Q: A tyrosine near the end of the target's sequence has side chains from both antibody chains gathered around it. The target is a pyrin domain-containing protein from Percomorphaceae, possibly just one domain of it, and the binder is an antibody Fv.

Target sequence: MPPNTIRKALADTLEDLSKRDFEKFCHEILDRREEPRIRRNRLEGKNYLDVVDVLVCTFTESKALQVTVETLRQIDCNEDADALGEITVYISASI

Starting binder: VH: QVQLQESGPGLVKPSQTLSLTCSFSGFSLSLVGSGVGWIRQPSGKGLEWLAYIFNKGEKYYNPSLKSRLTISKDTSKNQVSLKITSVTAADTAVYFCARQQFNILNYWGQGTLVTVSS VL: DIQMTQSTSSLSASVGDRVTITCRASQRISNRLAWYQQKPGKAVKLLIYYAKHLQSGVPSRFSGSGSGTDYTLTISSLQQEDFATYFCQQHYTDSLTFGQGTKLEIK

Predicted structure:
Amino acid sequence: MPPNTIRKALADTLEDLSKRDFEKFCHEILDRREEPRIRRNRLEGKNYLDVVDVLVCTFTESKALQVTVETLRQIDCNEDADALGEITVYISASI
Amino acid sequence: QVQLQESGPGLVKPSQTLSLTCSFSGFSLSLVGSGVGWIRQPSGKGLEWLAYIFNKGEKYYNPSLKSRLTISKDTSKNQVSLKITSVTAADTAVYFCARQQFNILNYWGQGTLVTVSS
Amino acid sequence: DIQMTQSTSSLSASVGDRVTITCRASQRISNRLAWYQQKPGKAVKLLIYYAKHLQSGVPSRFSGSGSGTDYTLTISSLQQEDFATYFCQQHYTDSLTFGQGTKLEIK
């Protein structure tokens, strides 16, 4: 079943990243200079579900989605970024 | 450029198994939300949805045909296959594959005609 | 299963006309309704999803409306290229069902 919530879309996306790409994703999140910033100890050694929780708690769902798409592009996961962006169109249309 | 292309046998004899392949490009089943569905249309008639496979591997079948259908995917080849067992003349139709997201069929192939004849 | 009914099988109109095509669901579907255009020799084209949301690349003369069980597709100013058969489809359940189609013939 395709994800029907932003949290589920983020979780499915991060779950499917290779170990290397997931690590690059977390590193890029920690490297953000805009507030709010995420401290290293909140992401280091965390699984993809914990990372989704941190993103949503830090940014709210809609901003966490935007940050995730941007970060995927920054690490050259452009197909994943495009797919996640497309899903937000369907989630938004369902309201 | 999302594109889908069906391939099939053209002609199948009654009681045999019909095998169809959907080859696609412009998306991958490894991507979030991705799925491929199969739809058929008998000549001059309406559309009938058959099956869907999701990128996480979940499979959905039309309940009226479920016992005869098998859908599968090969993510590395960007292919989805459908088999229909014990075919009859009622299975004669144009068969389409389509990208299916949220049960919406947003991109379709051109279709391939399959005729079931003795 | 949810039955989708398009009561009109064929409709004739002239270029420039406003055309409406109707679709009724056998139960409420919470606006999970899509419209498709089928032309001979061409791939089927998604026009509208979630009852009123226009698919990217579809001309703005197409619009959708309705709620509950009753839905419509409107073409505000019919063009020559709009000659086609139009299908509605519910995307509320995992057992997708279509209307029988409405063939739009241009006079």

How does the binder sit around that tyrosine?

A: Every structure and effect here is predicted, with nothing measured. The tyrosine is Y90, on a target helix, and it meets heavy-chain Q101, F102, I104 and N106 and light-chain Y49. Heavy-chain CDR-H2 covers the target's N-terminus, while heavy-chain K56 and R99 pair with acidic side chains. Numbering is sequential along each chain, and residues without a chain label belong to the target. Each mutant is compared with the reference, the best design so far.

Q: Should I expect heavy-chain F54W to leave binding intact, or change it?

A: Change it, for the better, by prediction. In CDR-H2, tryptophan lies against M1, P2 and P3 just as phenylalanine does, and heavy-chain F102 gains contact with I91. The broader ring may cover the prolines more fully. This mutant becomes the reference.

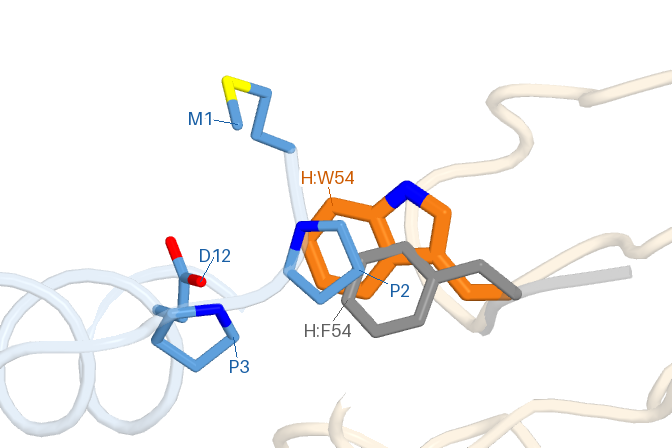
Heavy-chain F54W beside M1, P2, P3 and D12, with the old side chain gray, the new one orange and target residues blue. In every panel, a dashed line is a polar contact in that particular model; a bond that most other predictions lack is treated as absent in the text.

Q: In the model, does light-chain Y50R tighten or loosen the complex?

A: It loosens the modelled complex greatly. The CDR-L2 tyrosine rests on Y90, A93 and S94, an uncharged patch that probably suits a ring better than a flexible, charged side chain. The mutant cannot be placed reliably, so its contacts are unknown.

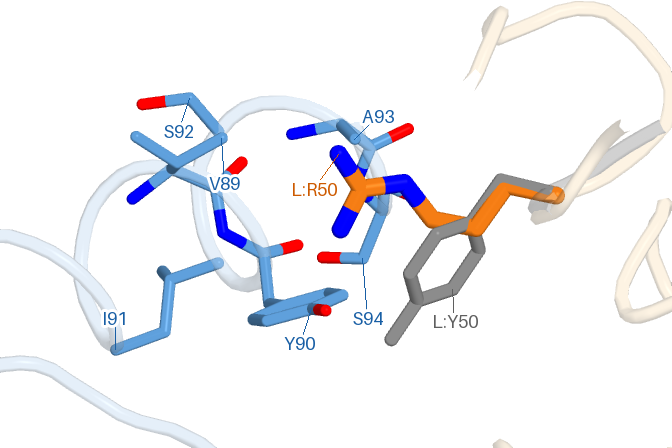
Light-chain Y50R, overlaid on the reference pose, near Y90, A93 and S94.

Q: Would you expect heavy-chain K56F to loosen the binder's hold?

A: Yes, the predicted hold is far weaker. This CDR-H2 lysine forms salt bridges with E15 and D16, lies against D12 and hydrogen-bonds to its backbone. Phenylalanine has neither charge nor a side-chain donor for that acidic cluster, which may be why no dependable pose emerges.

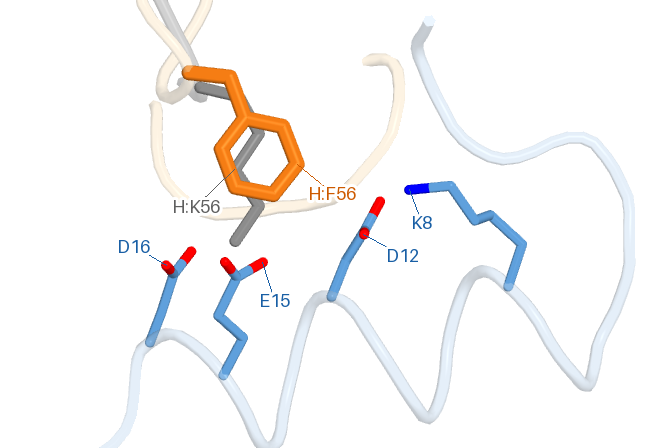
Heavy-chain K56F, overlaid on the reference pose, near D12, E15 and D16.

Q: Say whether heavy-chain K56G raises binding.

A: It doesn't; it lowers predicted binding sharply. Glycine has no side chain to reach E15 or D16, and the pose is again uncertain. Since both a bulky and a tiny replacement fail, the missing amino group is a likelier cause than crowding.

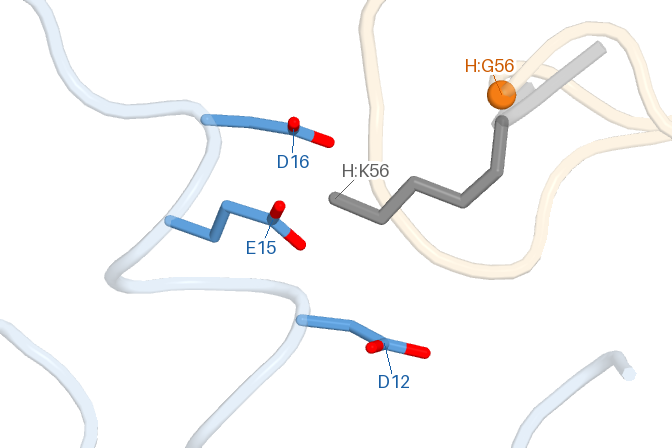
Heavy-chain K56G, overlaid on the reference pose, with D12, E15 and D16.

Q: True or false: the heavy-chain R99N mutant binds less tightly than the reference.

A: True, it is predicted to bind far less tightly. The CDR-H3 arginine makes a salt bridge with E86, and short, neutral asparagine presumably cannot stand in for it. The model settles on no trustworthy arrangement for this mutant.

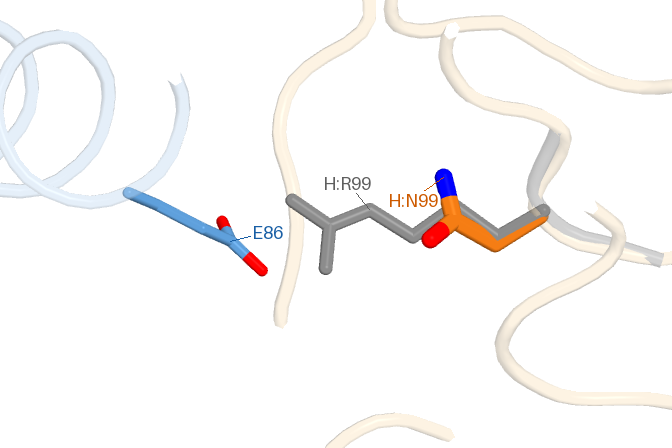
Heavy-chain R99N, overlaid on the reference pose, near E86.

Q: Should I expect light-chain R32Y to preserve binding, or alter it?

A: Alter it, for the worse, in the prediction. The CDR-L1 arginine hydrogen-bonds to the backbone of S94, whereas tyrosine only grazes that residue. The ring apparently adds too little to repay the lost bond.

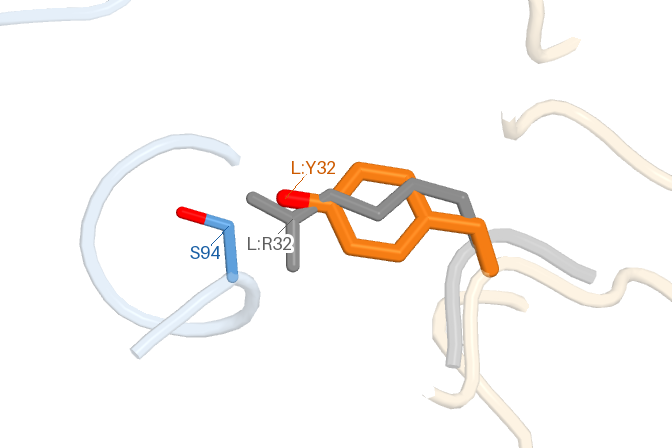
Light-chain R32Y beside S94.

Q: Does heavy-chain R99Y tighten or loosen the computed complex?

A: It loosens it greatly, and the model leaves the pose unresolved. Tyrosine has much of arginine's bulk but cannot form the salt bridge with E86. Together with the asparagine mutant, this suggests that the position needs positive charge.

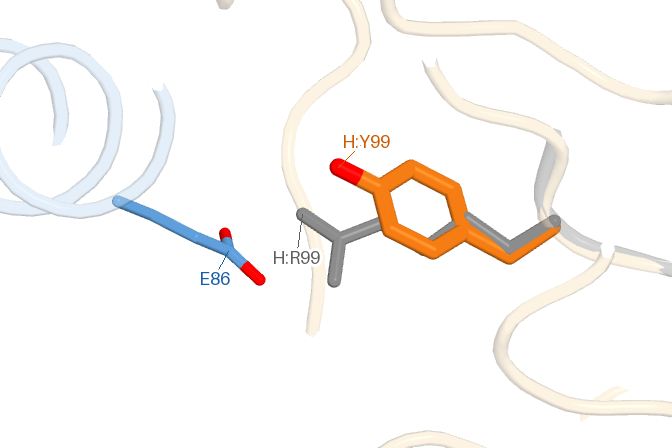
Heavy-chain R99Y, overlaid on the reference pose, with E86.

Q: Would you expect heavy-chain S30R to loosen the hold on the target?

A: No, it tightens the predicted hold. The CDR-H1 serine hardly reaches D16, while arginine extends to a salt bridge with D80. A long, positive side chain seems to use acidic surface that serine leaves idle. The change joins heavy-chain F54W in the reference.

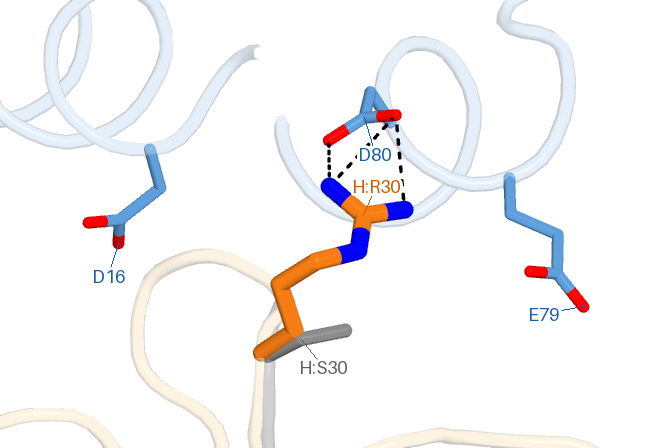
Heavy-chain S30R among D16, E79 and D80.

Q: Say whether heavy-chain R30N raises binding.

A: It doesn't; computed binding falls steeply. The D80 salt bridge disappears, asparagine merely brushes D16, and heavy-chain W54 loses contact with P3. As with serine, polarity without reach or charge appears insufficient.

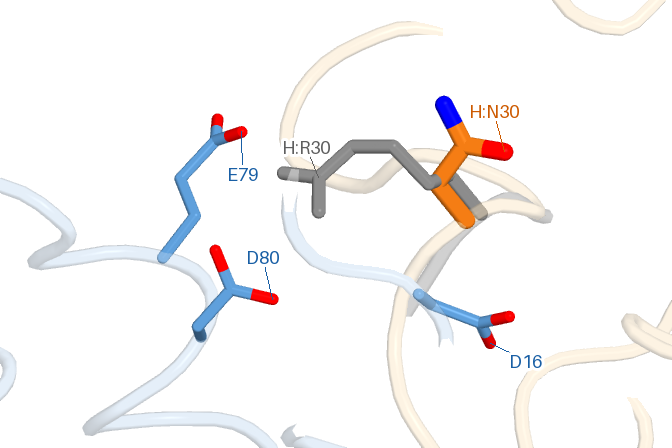
Heavy-chain R30N with D16, E79 and D80.

Q: True or false: the heavy-chain Q101L mutant binds less tightly than the reference.

A: False; it is predicted to bind more tightly. Glutamine in CDR-H3 touches Y90, and leucine keeps that contact while adding P2 and I87. Heavy-chain V32 also gains P3 and I87, and heavy-chain F102 gains P2. A nonpolar side chain probably lets this hydrophobic cluster close up better than an amide does. This change is carried forward too.

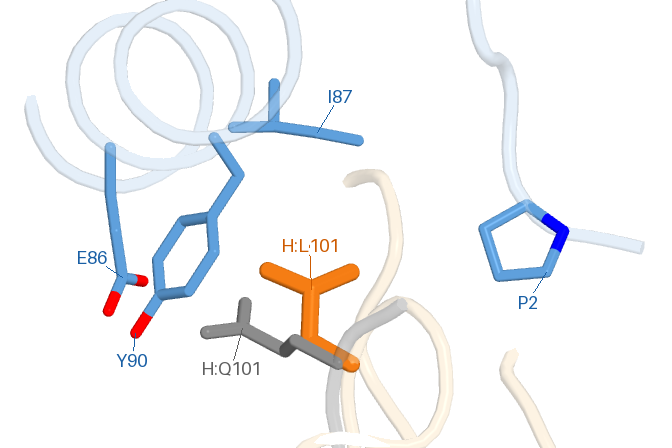
Heavy-chain Q101L among P2, E86, I87 and Y90.

Q: Should I expect heavy-chain L101M to leave binding intact, or change it?

A: Expect a change for the worse. Methionine keeps I87 and Y90 but meets E86 instead of P2, and heavy-chain F102 loses P2 as well. Both side chains are hydrophobic, so leucine's branched shape may be what matters.

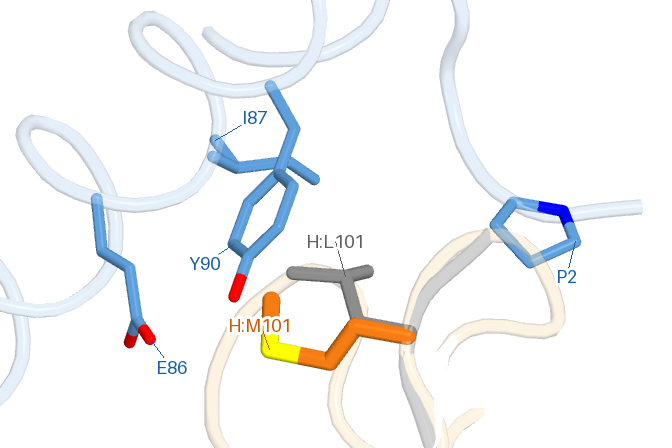
Heavy-chain L101M with P2, E86, I87 and Y90.

Q: In the model, does heavy-chain V32L tighten or loosen the complex?

A: It loosens the modelled complex by a wide margin. The CDR-H1 valine nestles among P3, A9, A83, L84 and I87, and leucine trades A83 for D12. Heavy-chain L101 gains E86, but heavy-chain W54 loses P3, heavy-chain F102 loses I91, and heavy-chain N55 loses a hydrogen bond to D16. One extra carbon in a snug pocket seems enough to shift the neighbouring loops.

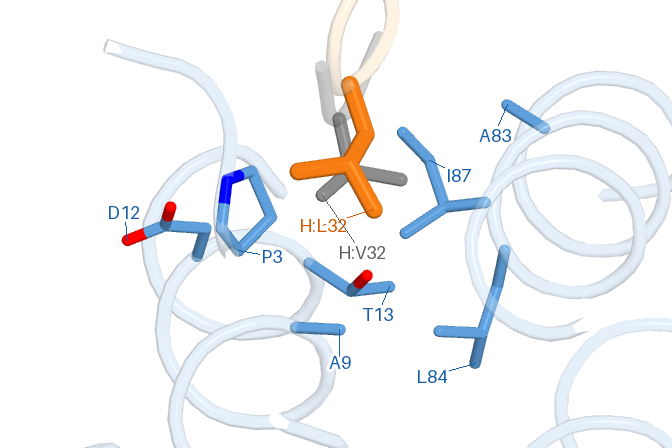
Heavy-chain V32L among P3, A9, D12, A83, L84 and I87.

Q: Would you expect heavy-chain Y60W to loosen the binder's hold?

A: No, the predicted hold is about the same. The CDR-H2 tyrosine hydrogen-bonds to the backbone of M1, while tryptophan leans against that residue instead, and heavy-chain V32 loses L84. The new packing may roughly offset the losses. The reference keeps tyrosine.

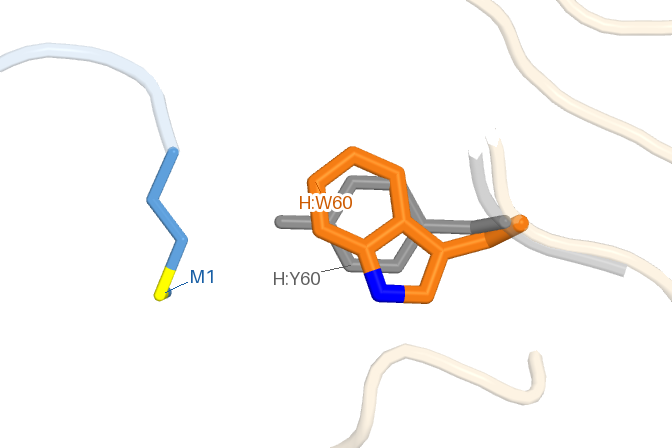
Heavy-chain Y60W beside M1.

Q: Say whether light-chain Y49I raises binding.

A: It doesn't; it lowers predicted binding. Either side chain at this framework position touches Y90, so the direct contact does not explain the drop. The cost may be indirect: although heavy-chain Y52 gains P2, heavy-chain N106 loses its hydrogen bond to Y90, heavy-chain L101 loses P2, and heavy-chain V32 loses P3.

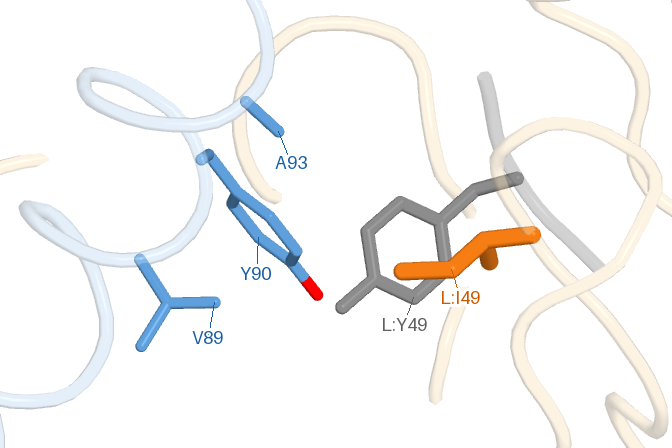
Light-chain Y49I near V89, Y90 and A93.

Q: True or false: the heavy-chain G33K mutant binds less tightly than the reference.

A: True, far less tightly in the model. The CDR-H1 glycine sits at the edge of contact with P2, P3 and I87. Lysine presses on I87 and forms a salt bridge with D12, while heavy-chain R30 gains a bridge to E79 and heavy-chain L101 meets E86. However, heavy-chain W54 loses P2 and P3, and heavy-chain V32 loses P3. The added bulk probably disrupts proline packing that is worth more than the new charge pairs.

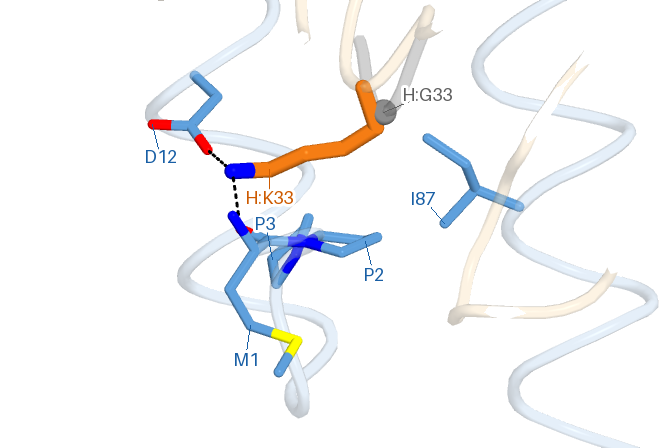
Heavy-chain G33K among P2, P3, D12 and I87.

Q: Should I expect heavy-chain W54D to preserve binding, or alter it?

A: Alter it, for the worse, as computed. Aspartate hydrogen-bonds to the backbone of M1 but gives up the ring's cover of M1, P2 and P3. Heavy-chain V32 loses L84 and I87, and heavy-chain N55 loses its bond to D16. Heavy-chain K56 gains a salt bridge with D12 and heavy-chain L101 touches E86, apparently without compensating. The order of tryptophan over both phenylalanine and aspartate suggests that a broad ring suits this spot.

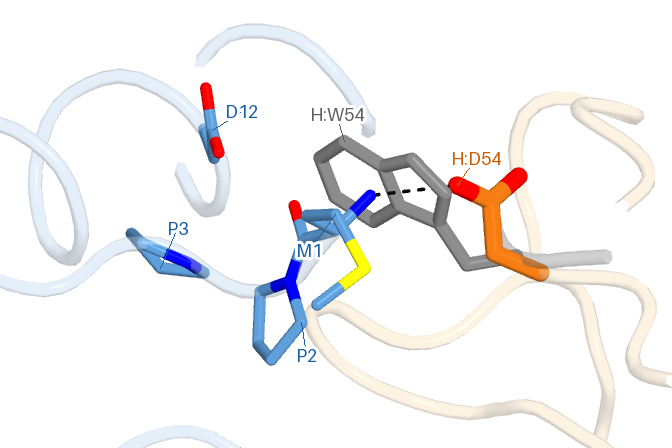
Heavy-chain W54D beside M1, P2, P3 and D12.

Q: In the model, does heavy-chain L101Y tighten or loosen the complex?

A: It loosens the modelled complex greatly. Like methionine, tyrosine keeps I87 and Y90 but exchanges P2 for E86. Heavy-chain Y52 picks up P2, while heavy-chain F102 loses it and heavy-chain V32 loses P3 and L84. The ring is probably too large for the space leucine fills.

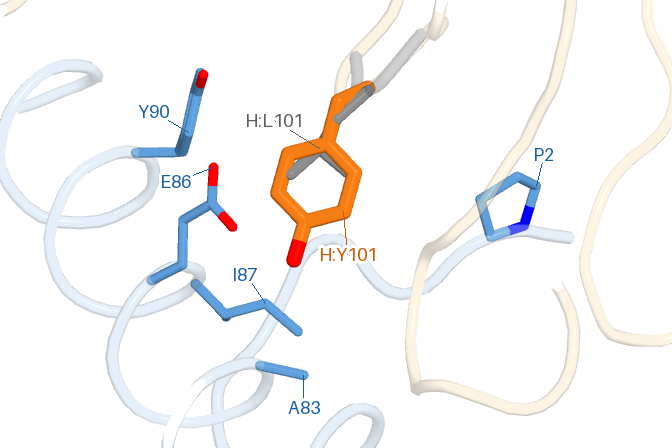
Heavy-chain L101Y among P2, A83, E86, I87 and Y90.

Q: Which design comes out best overall?

A: The one with heavy-chain F54W+S30R+Q101L. It is predicted to bind far better than the starting design, and its interface is modelled with confidence.

Its sequence: VH: QVQLQESGPGLVKPSQTLSLTCSFSGFSLRLVGSGVGWIRQPSGKGLEWLAYIWNKGEKYYNPSLKSRLTISKDTSKNQVSLKITSVTAADTAVYFCARQLFNILNYWGQGTLVTVSS VL: DIQMTQSTSSLSASVGDRVTITCRASQRISNRLAWYQQKPGKAVKLLIYYAKHLQSGVPSRFSGSGSGTDYTLTISSLQQEDFATYFCQQHYTDSLTFGQGTKLEIK

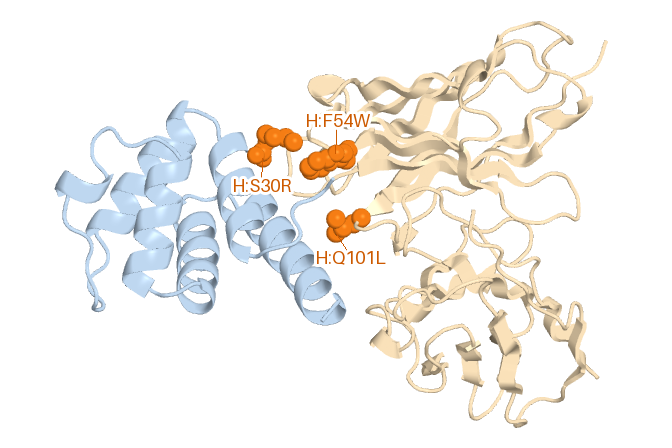
The whole final complex, with the target pale blue, the binder pale orange and the side chains of heavy-chain R30, W54 and L101 as orange spheres.

Q: What does this target want from a binder?

A: The predictions favor a closely fitted hydrophobic centre with positive charges around it. At the centre, heavy-chain W54 lays a broad ring over M1, P2 and P3, heavy-chain L101 fits a branched side chain between P2, I87 and Y90, and the small heavy-chain V32 fills the neighbouring pocket. Heavy-chain F102 shares this surface, though no mutant tests it.

Around the centre, they favor long, basic side chains: heavy-chain R30 for D80, heavy-chain K56 for E15 and D16, and heavy-chain R99 for E86. Near Y90 and the end of its helix, they favor the rings of light-chain Y49 and Y50, with light-chain R32 donating a hydrogen bond to the S94 backbone. Heavy-chain position 60 accepts tyrosine or tryptophan.

They argue against neutralizing those basic residues, putting charge in place of the ring at heavy-chain 54 or light-chain 50, adding bulk at heavy-chain 32 or 33, and replacing the leucine at heavy-chain 101 with something longer or larger. Even a new salt bridge appears to be a poor trade when it costs the packing on P2 and P3.